Designing a nanobody against an SCP2 sterol-binding domain

The target was an SCP2 sterol-binding domain-containing protein from Thermanaerothrix, or possibly one domain of it. Its site comprised a loop, the neighbouring strands and the edge of a helix. All structures and outcomes here come from a computational model and remain plausible but untested predictions.

Target sequence: MSENPTPACFDLVAMLAQRFDPAAARGQEGEIQFFFSGAESGACYLRMTKTACTFHLGEALYPKLTLRVDCDVWKAILRGELTWEKAMMERRFLATGSFPLLAQMPRIFKFG

Starting nanobody: QVQLVESGGGLVQAGGSLRLSCAASGFTISGHAAAWYRQAPGKEREWVAAITAFLGTTRYADSVKGRFTISRDNAKNTVYLQMNSLKPEDTAVYYCNVYVQYFDEDPENYWGQGTQVTVSA

Numbering runs sequentially along each chain, without an antibody scheme. At the start, the binder's CDR2 lay against target E59 and L61, while its CDR3 reached target Y62 and the stretch from A95 to F99. Every mutation was in the binder, and each variant was built on and compared with the best design so far.

Variant 1. I51V+A53P+F103R altered two CDR2 residues and one in CDR3. I51 had grazed target L61, A53 had made a backbone hydrogen bond to target E59, and F103 had rested on target A95 and F99. Predicted binding was essentially unchanged, and the starting design stayed. V51 still grazed L61, R103 kept only F99, and P53, lacking an amide hydrogen, traded its bond for contact with E59 and L61. Binder R59 also came near the like-charged target R47. Gains and losses may have cancelled.

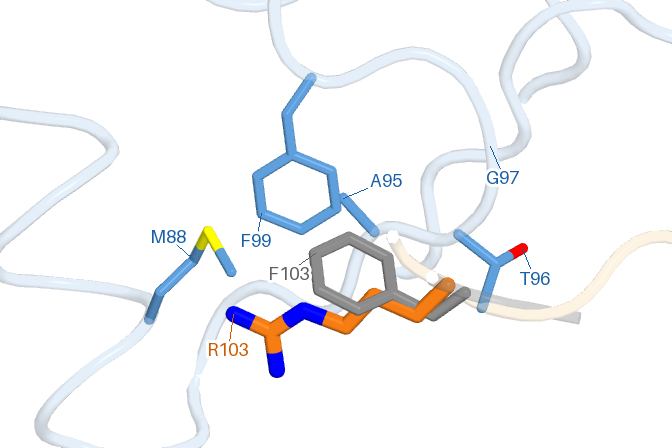
F103R beside target A95 and F99, with the old side chain gray, the new one orange and target residues blue. Dashes in these pictures mark polar contacts in a single prediction; the text goes by what most predictions agree on, which may be fewer bonds.

Variant 2. Y99R replaced a CDR3 tyrosine that lay against target Y62. The variant was level by the score and was not kept. Arginine rested on the same ring, suggesting that this contact did not require an aromatic partner.

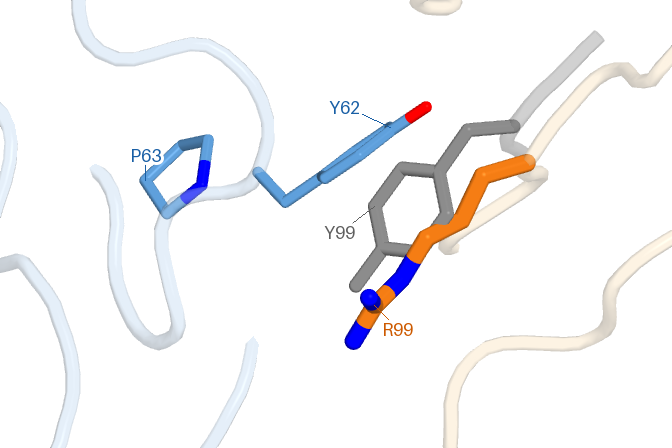
Y99R with target Y62 and P63.

Variant 3. F54H+Y99H introduced two histidines. In CDR2, F54 had touched target F35, E59 and R68, with a backbone hydrogen bond to E59; Y99 had touched target Y62. The modelled interface improved, making this the best design so far. H54 retained F35 and the backbone bond while adding hydrogen bonds to E59 and R68, and H99 stayed on Y62. A ring that can also donate and accept hydrogen bonds probably suited this partly charged patch, although the two mutations were not separated.

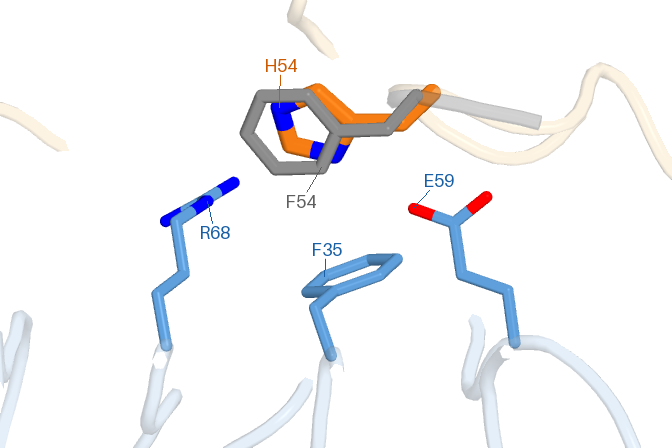
F54H among target F35, E59 and R68.

Variant 4. L55Y+E105R changed a CDR2 leucine, which lay on target G58 and E59, and a CDR3 glutamate with no stable target contact. The variant was predicted to bind more weakly and was dropped. Y55 moved onto target F35 and A43, keeping its backbone bond to E59. Binder R105 and Y102 formed backbone bonds with target G97, and binder Y37 and Q101 bonded to target Y62 and T66 respectively, while binder A33 left Y62. These mostly added contacts did not explain the decline.

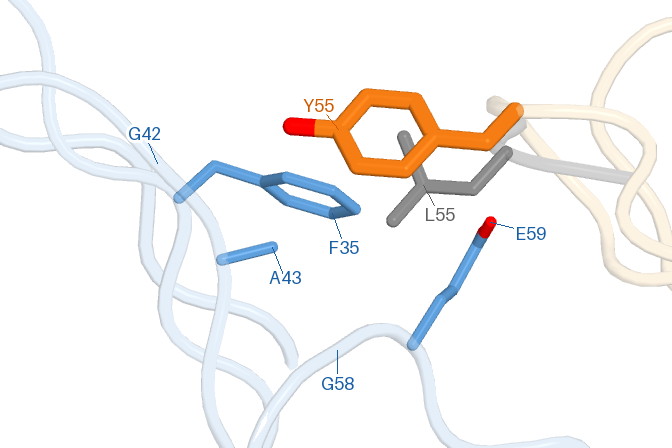
L55Y near target F35, A43, G58 and E59.

Variant 5. In A33S+Q101M+D104N, the CDR1 alanine had touched target Y62. In CDR3, Q101 had rested on target G97, and D104 had brushed G97 and F99. The combination was expected to enhance affinity, and all three mutations were carried forward. S33 lay against target L61 and hydrogen-bonded to its backbone, M101 settled on target P63, L65 and T96, and N104 touched F99 and bonded to G97 backbone to backbone. Binder Y37 and N97 gained hydrogen bonds to target Y62, and H99 to the backbone of target P63, though H54 lost its packing on target E59. A small hydroxyl beside exposed backbone and a flexible methionine on a largely nonpolar patch both made chemical sense, but neither could be credited alone.

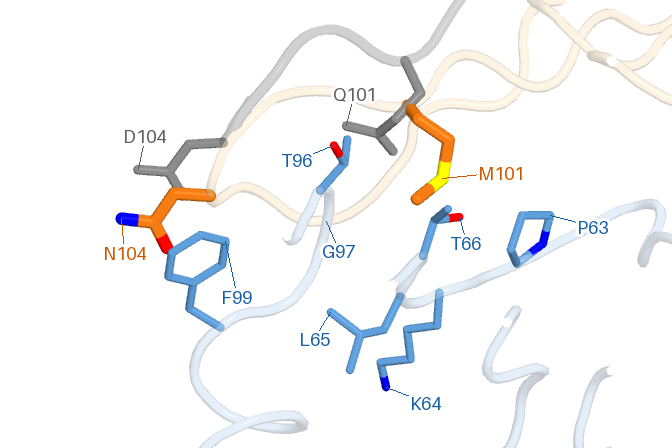
Q101M and D104N with target P63, L65, T96, G97 and F99.

Variant 6. L55Y was tried alone, at a leucine that now touched target E59 and bonded to it through the backbone. Predicted affinity held steady, so leucine remained. Y55 again reached target F35 and A43 and kept the bond, while binder T52 lost contact with target L61. This pointed toward E105R as the liability in variant 4, though the background had since changed.

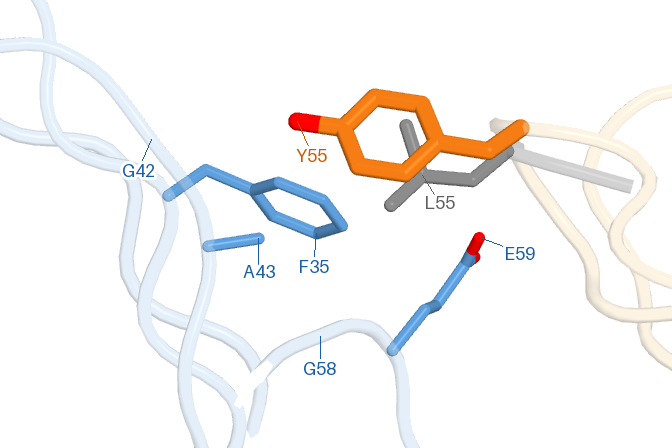
L55Y with target F35, A43 and E59.

Variant 7. A50G removed a CDR2 methyl group that had pressed on target L61. The variant was superior by the score and became the best design so far. Glycine hardly contacted L61, but binder framework residue W47 now lay against it. Removing the methyl probably let the leucine reach a larger hydrophobic partner.

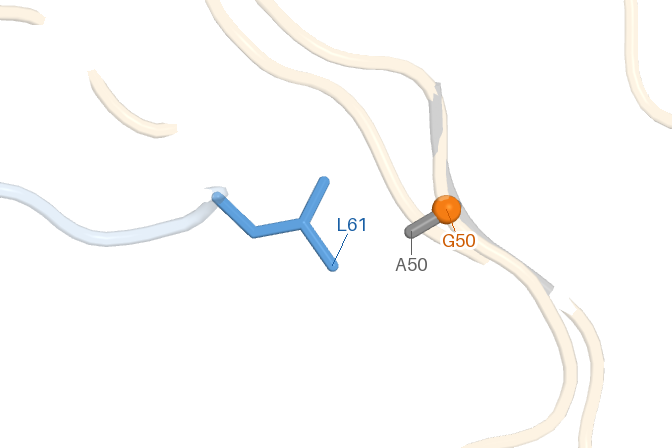
A50G next to target L61.

Variant 8. S33K+N109T replaced the serine bonded to the backbone of target L61 and a CDR3 asparagine that skimmed target Y62. The pair was expected to reduce affinity sharply and was discarded. The model could not place the binder reliably, so new contacts were unknown. A long, charged lysine may not have fitted the serine's space, but N109T could have contributed.

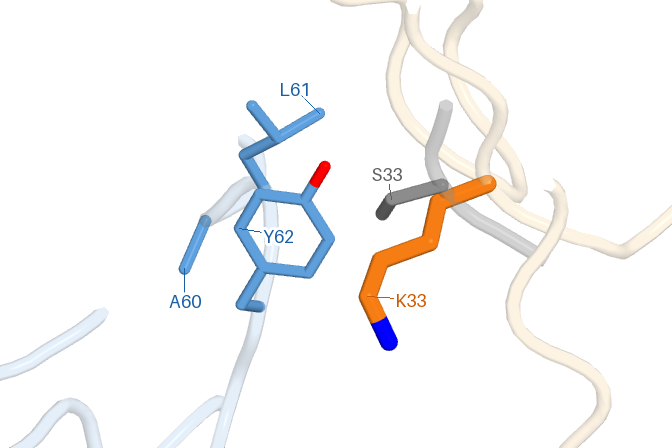
S33K with target A60, L61 and Y62.

Variant 9. S33D alone altered the same serine, which both touched and bonded to target L61. Binding was predicted to be far weaker, and serine was retained. Again no trustworthy complex emerged. Aspartate normally cannot donate a side-chain hydrogen bond, and burying its charge beside a leucine would probably be costly.

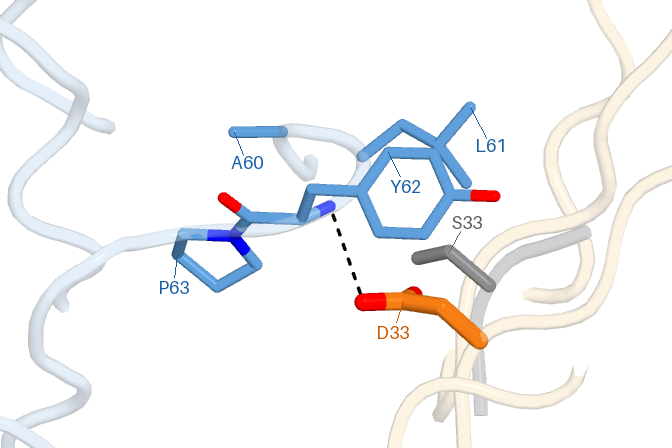
S33D with target A60, L61, Y62 and P63.

Variant 10. S33T+Y102L added a methyl to that serine and replaced a CDR3 tyrosine whose backbone bonded to that of target G97. The modelled interface deteriorated, and neither mutation was kept. T33 preserved the bond to target L61 and also touched Y62, while L102 only brushed G97. Binder R59 gained contact with L61, but the hydrogen bonds from binder Y37, N97 and H99 to target Y62 and P63 vanished. Either the extra methyl or a shifted CDR3 could have disturbed this network.

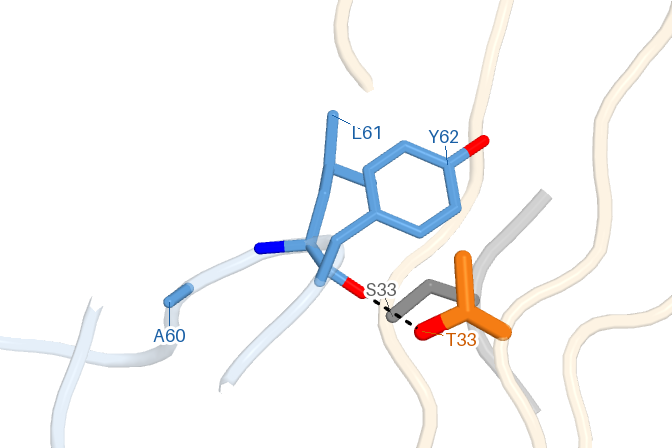
S33T beside target A60, L61 and Y62.

Variant 11. H54Y+N97G+M101D changed the histidine at target F35 and E59, the CDR3 asparagine bonded to target Y62, and the methionine on target P63, L65 and T96. The variant was greatly inferior by the score and was set aside. Its binding position was too uncertain to show contacts. Losing the asparagine's bond, putting charge on a nonpolar patch and enlarging the ring at 54 were all possible causes.

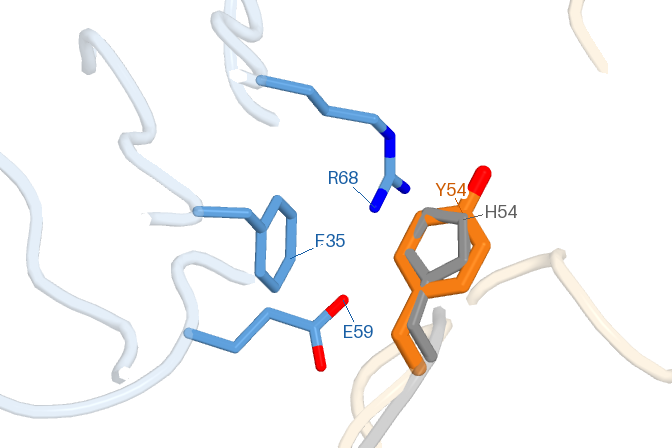
H54Y with target F35, E59 and R68.

Variant 12. G56D+F103Y+N104L involved a CDR2 glycine at the fringe of target E59 and two CDR3 residues lying on target F99. The result was predicted to bind more weakly and was not adopted. D56 remained marginal, Y103 moved from F99 to target M88, and L104 touched both. Binder H99 lost its packing on target P63. A displaced CDR3, or a negative charge near E59, may have outweighed the added hydrophobic contact.

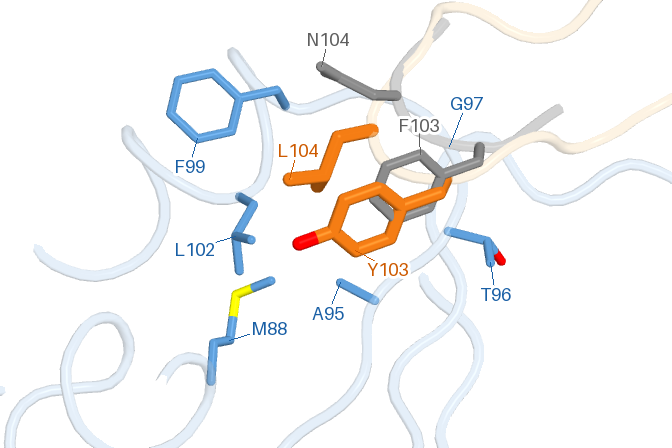
N104L and F103Y near target M88 and F99.

Variant 13. H99Y+E105F restored the original tyrosine where histidine had touched target Y62 and P63 and bonded to the P63 backbone. It also replaced a glutamate now paired with the backbone of target G97. This was expected to reduce affinity, so both mutations were dropped. Y99 touched and bonded to both Y62 and P63, and F105 kept the G97 pairing, but binder N97 lost its bond to Y62. The larger ring at 99 may have disturbed that bond, though E105F could also have been responsible.

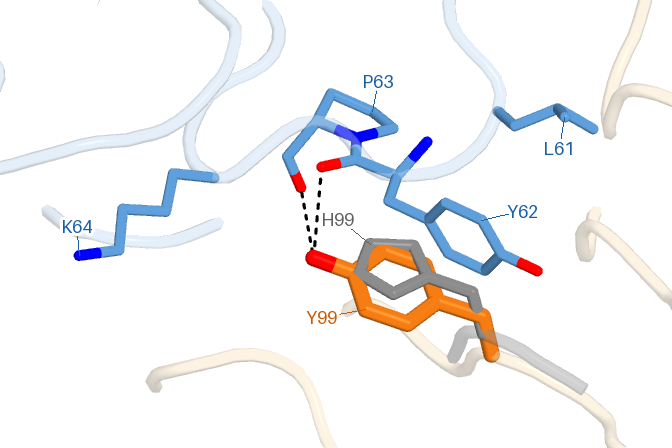
H99Y with target L61, Y62, P63 and K64.

Variant 14. L55I+F103D changed the leucine on target E59 and the phenylalanine on target F99. The variant was comparable by the score, and the best design so far stood. I55 reproduced the leucine's contacts. D103 only skirted target A95, T96 and G97, and binder N104 left F99, while binder E105 gained a backbone bond with target S98. Packing on F99 thus seemed dispensable, perhaps because backbone pairing compensated.

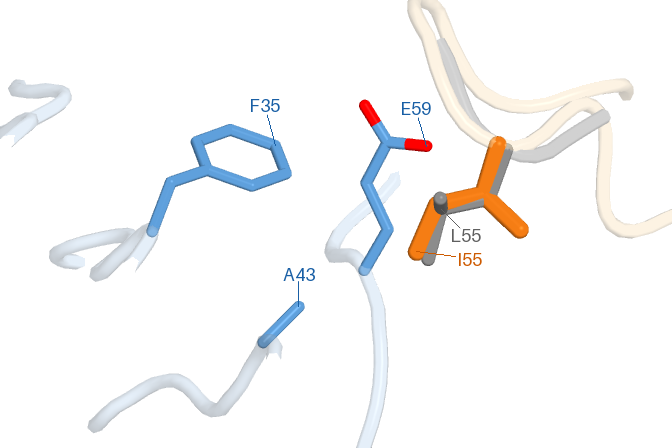
L55I with target F35, A43 and E59.

Variant 15. A53Y+E105T altered two residues that made backbone bonds, A53 to target E59 and E105 to target G97. The modelled interface deteriorated severely, and the pair was rejected. Y53 lay on target F35 and E59 and hydrogen-bonded to target T66, but both original bonds disappeared, as did one between binder H54 and E59. T105 merely brushed G97 and S98. New side-chain contacts apparently could not replace anchoring at both ends of the site.

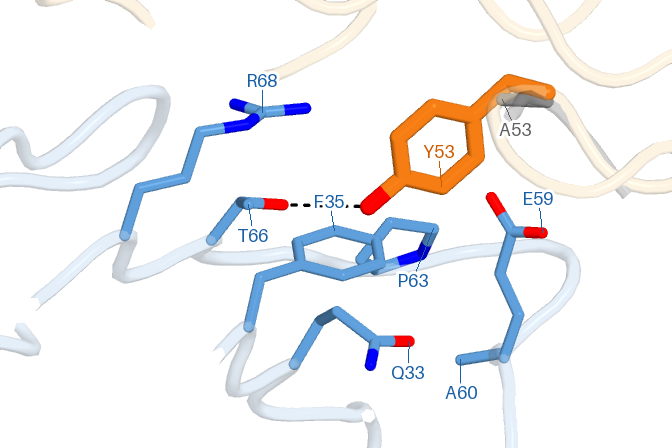
A53Y among target F35, E59 and T66.

Variant 16. R59S+E105P+D106G shortened a CDR2 arginine that bonded to target Y45 and the backbone of target E59. In CDR3, E105 had paired with target G97, and D106 had grazed target S98. Much weaker binding was predicted, and nothing was carried forward. S59 made no lasting contact, and P105 and G106 made only glancing ones. Binder Y102 lost its G97 bond, H99 its packing on target P63, and N104 its contact with target F99. Serine was probably too short to replace arginine, while proline, with no amide hydrogen, may have disrupted the backbone pairing.

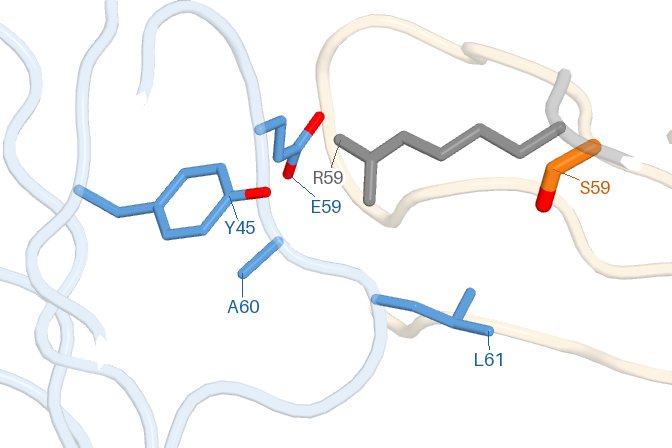
R59S with target Y45, E59, A60 and L61.

Variant 17. A53V+F103D replaced the alanine bonded to target E59 and the phenylalanine on target F99. The variant was inferior by the score and was not kept. V53 lost the bond and scarcely reached E59, D103 just brushed target T96, and binder N109 gained contact with target Y62. Since F103D had been tolerated in variant 14, the branched valine was the likelier cause. Proline had also lost this bond without a net penalty, however, so local shape may have mattered more than the bond itself.

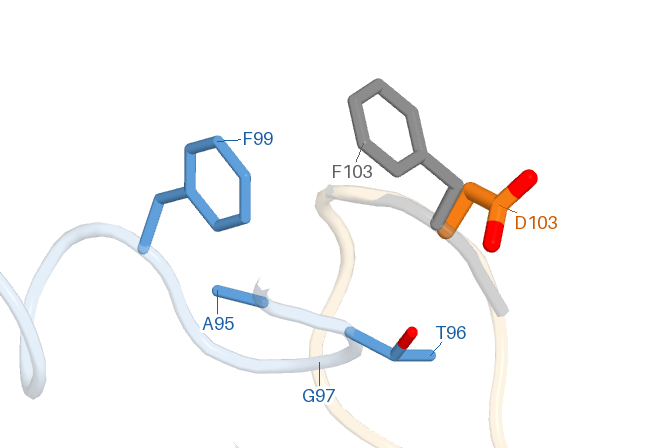
F103D with target A95, T96, G97 and F99.

The best design overall was variant 7, carrying A33S+A50G+F54H+Y99H+Q101M+D104N. It was predicted to bind far more tightly than the start, with a confidently modelled interface.

Final nanobody: QVQLVESGGGLVQAGGSLRLSCAASGFTISGHSAAWYRQAPGKEREWVAGITAHLGTTRYADSVKGRFTISRDNAKNTVYLQMNSLKPEDTAVYYCNVHVMYFNEDPENYWGQGTQVTVSA

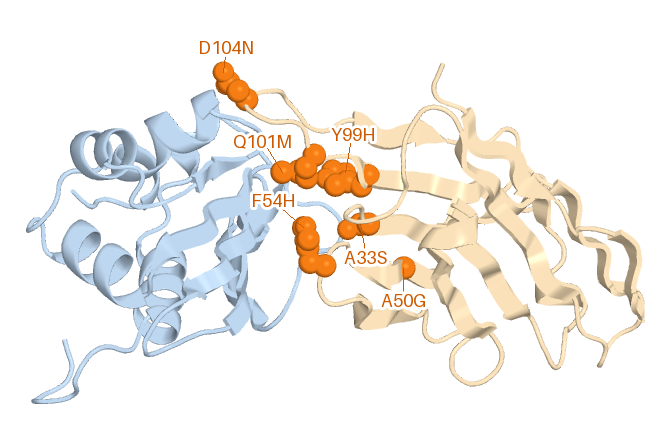
The final complex, with the target pale blue, the binder pale orange and side chains that differ from the start as orange spheres.

The predictions favored a binder that gripped the target's loop from E59 to P63. Target E59 was held by hydrogen bonds from binder T52, H54 and R59 and the backbone of residues 53 to 55. Target L61 suited a small hydroxyl at binder 33 and a glycine at 50, which apparently opened access to W47. Target Y62 and P63 took polar partners in binder Y37, N97 and H99. Beyond the loop, the predictions favored methionine at binder 101 over target P63, L65 and T96, and backbone pairing of binder 102 and 105 with target G97. Binder 55 and 103 tolerated varied side chains.

The clearest thing to avoid was charge at binder 33. With less certainty, since they came in combinations, the predictions also disfavored tyrosine or valine at 53, a short side chain at 59, loss of N97, charge at 101 and replacement of E105.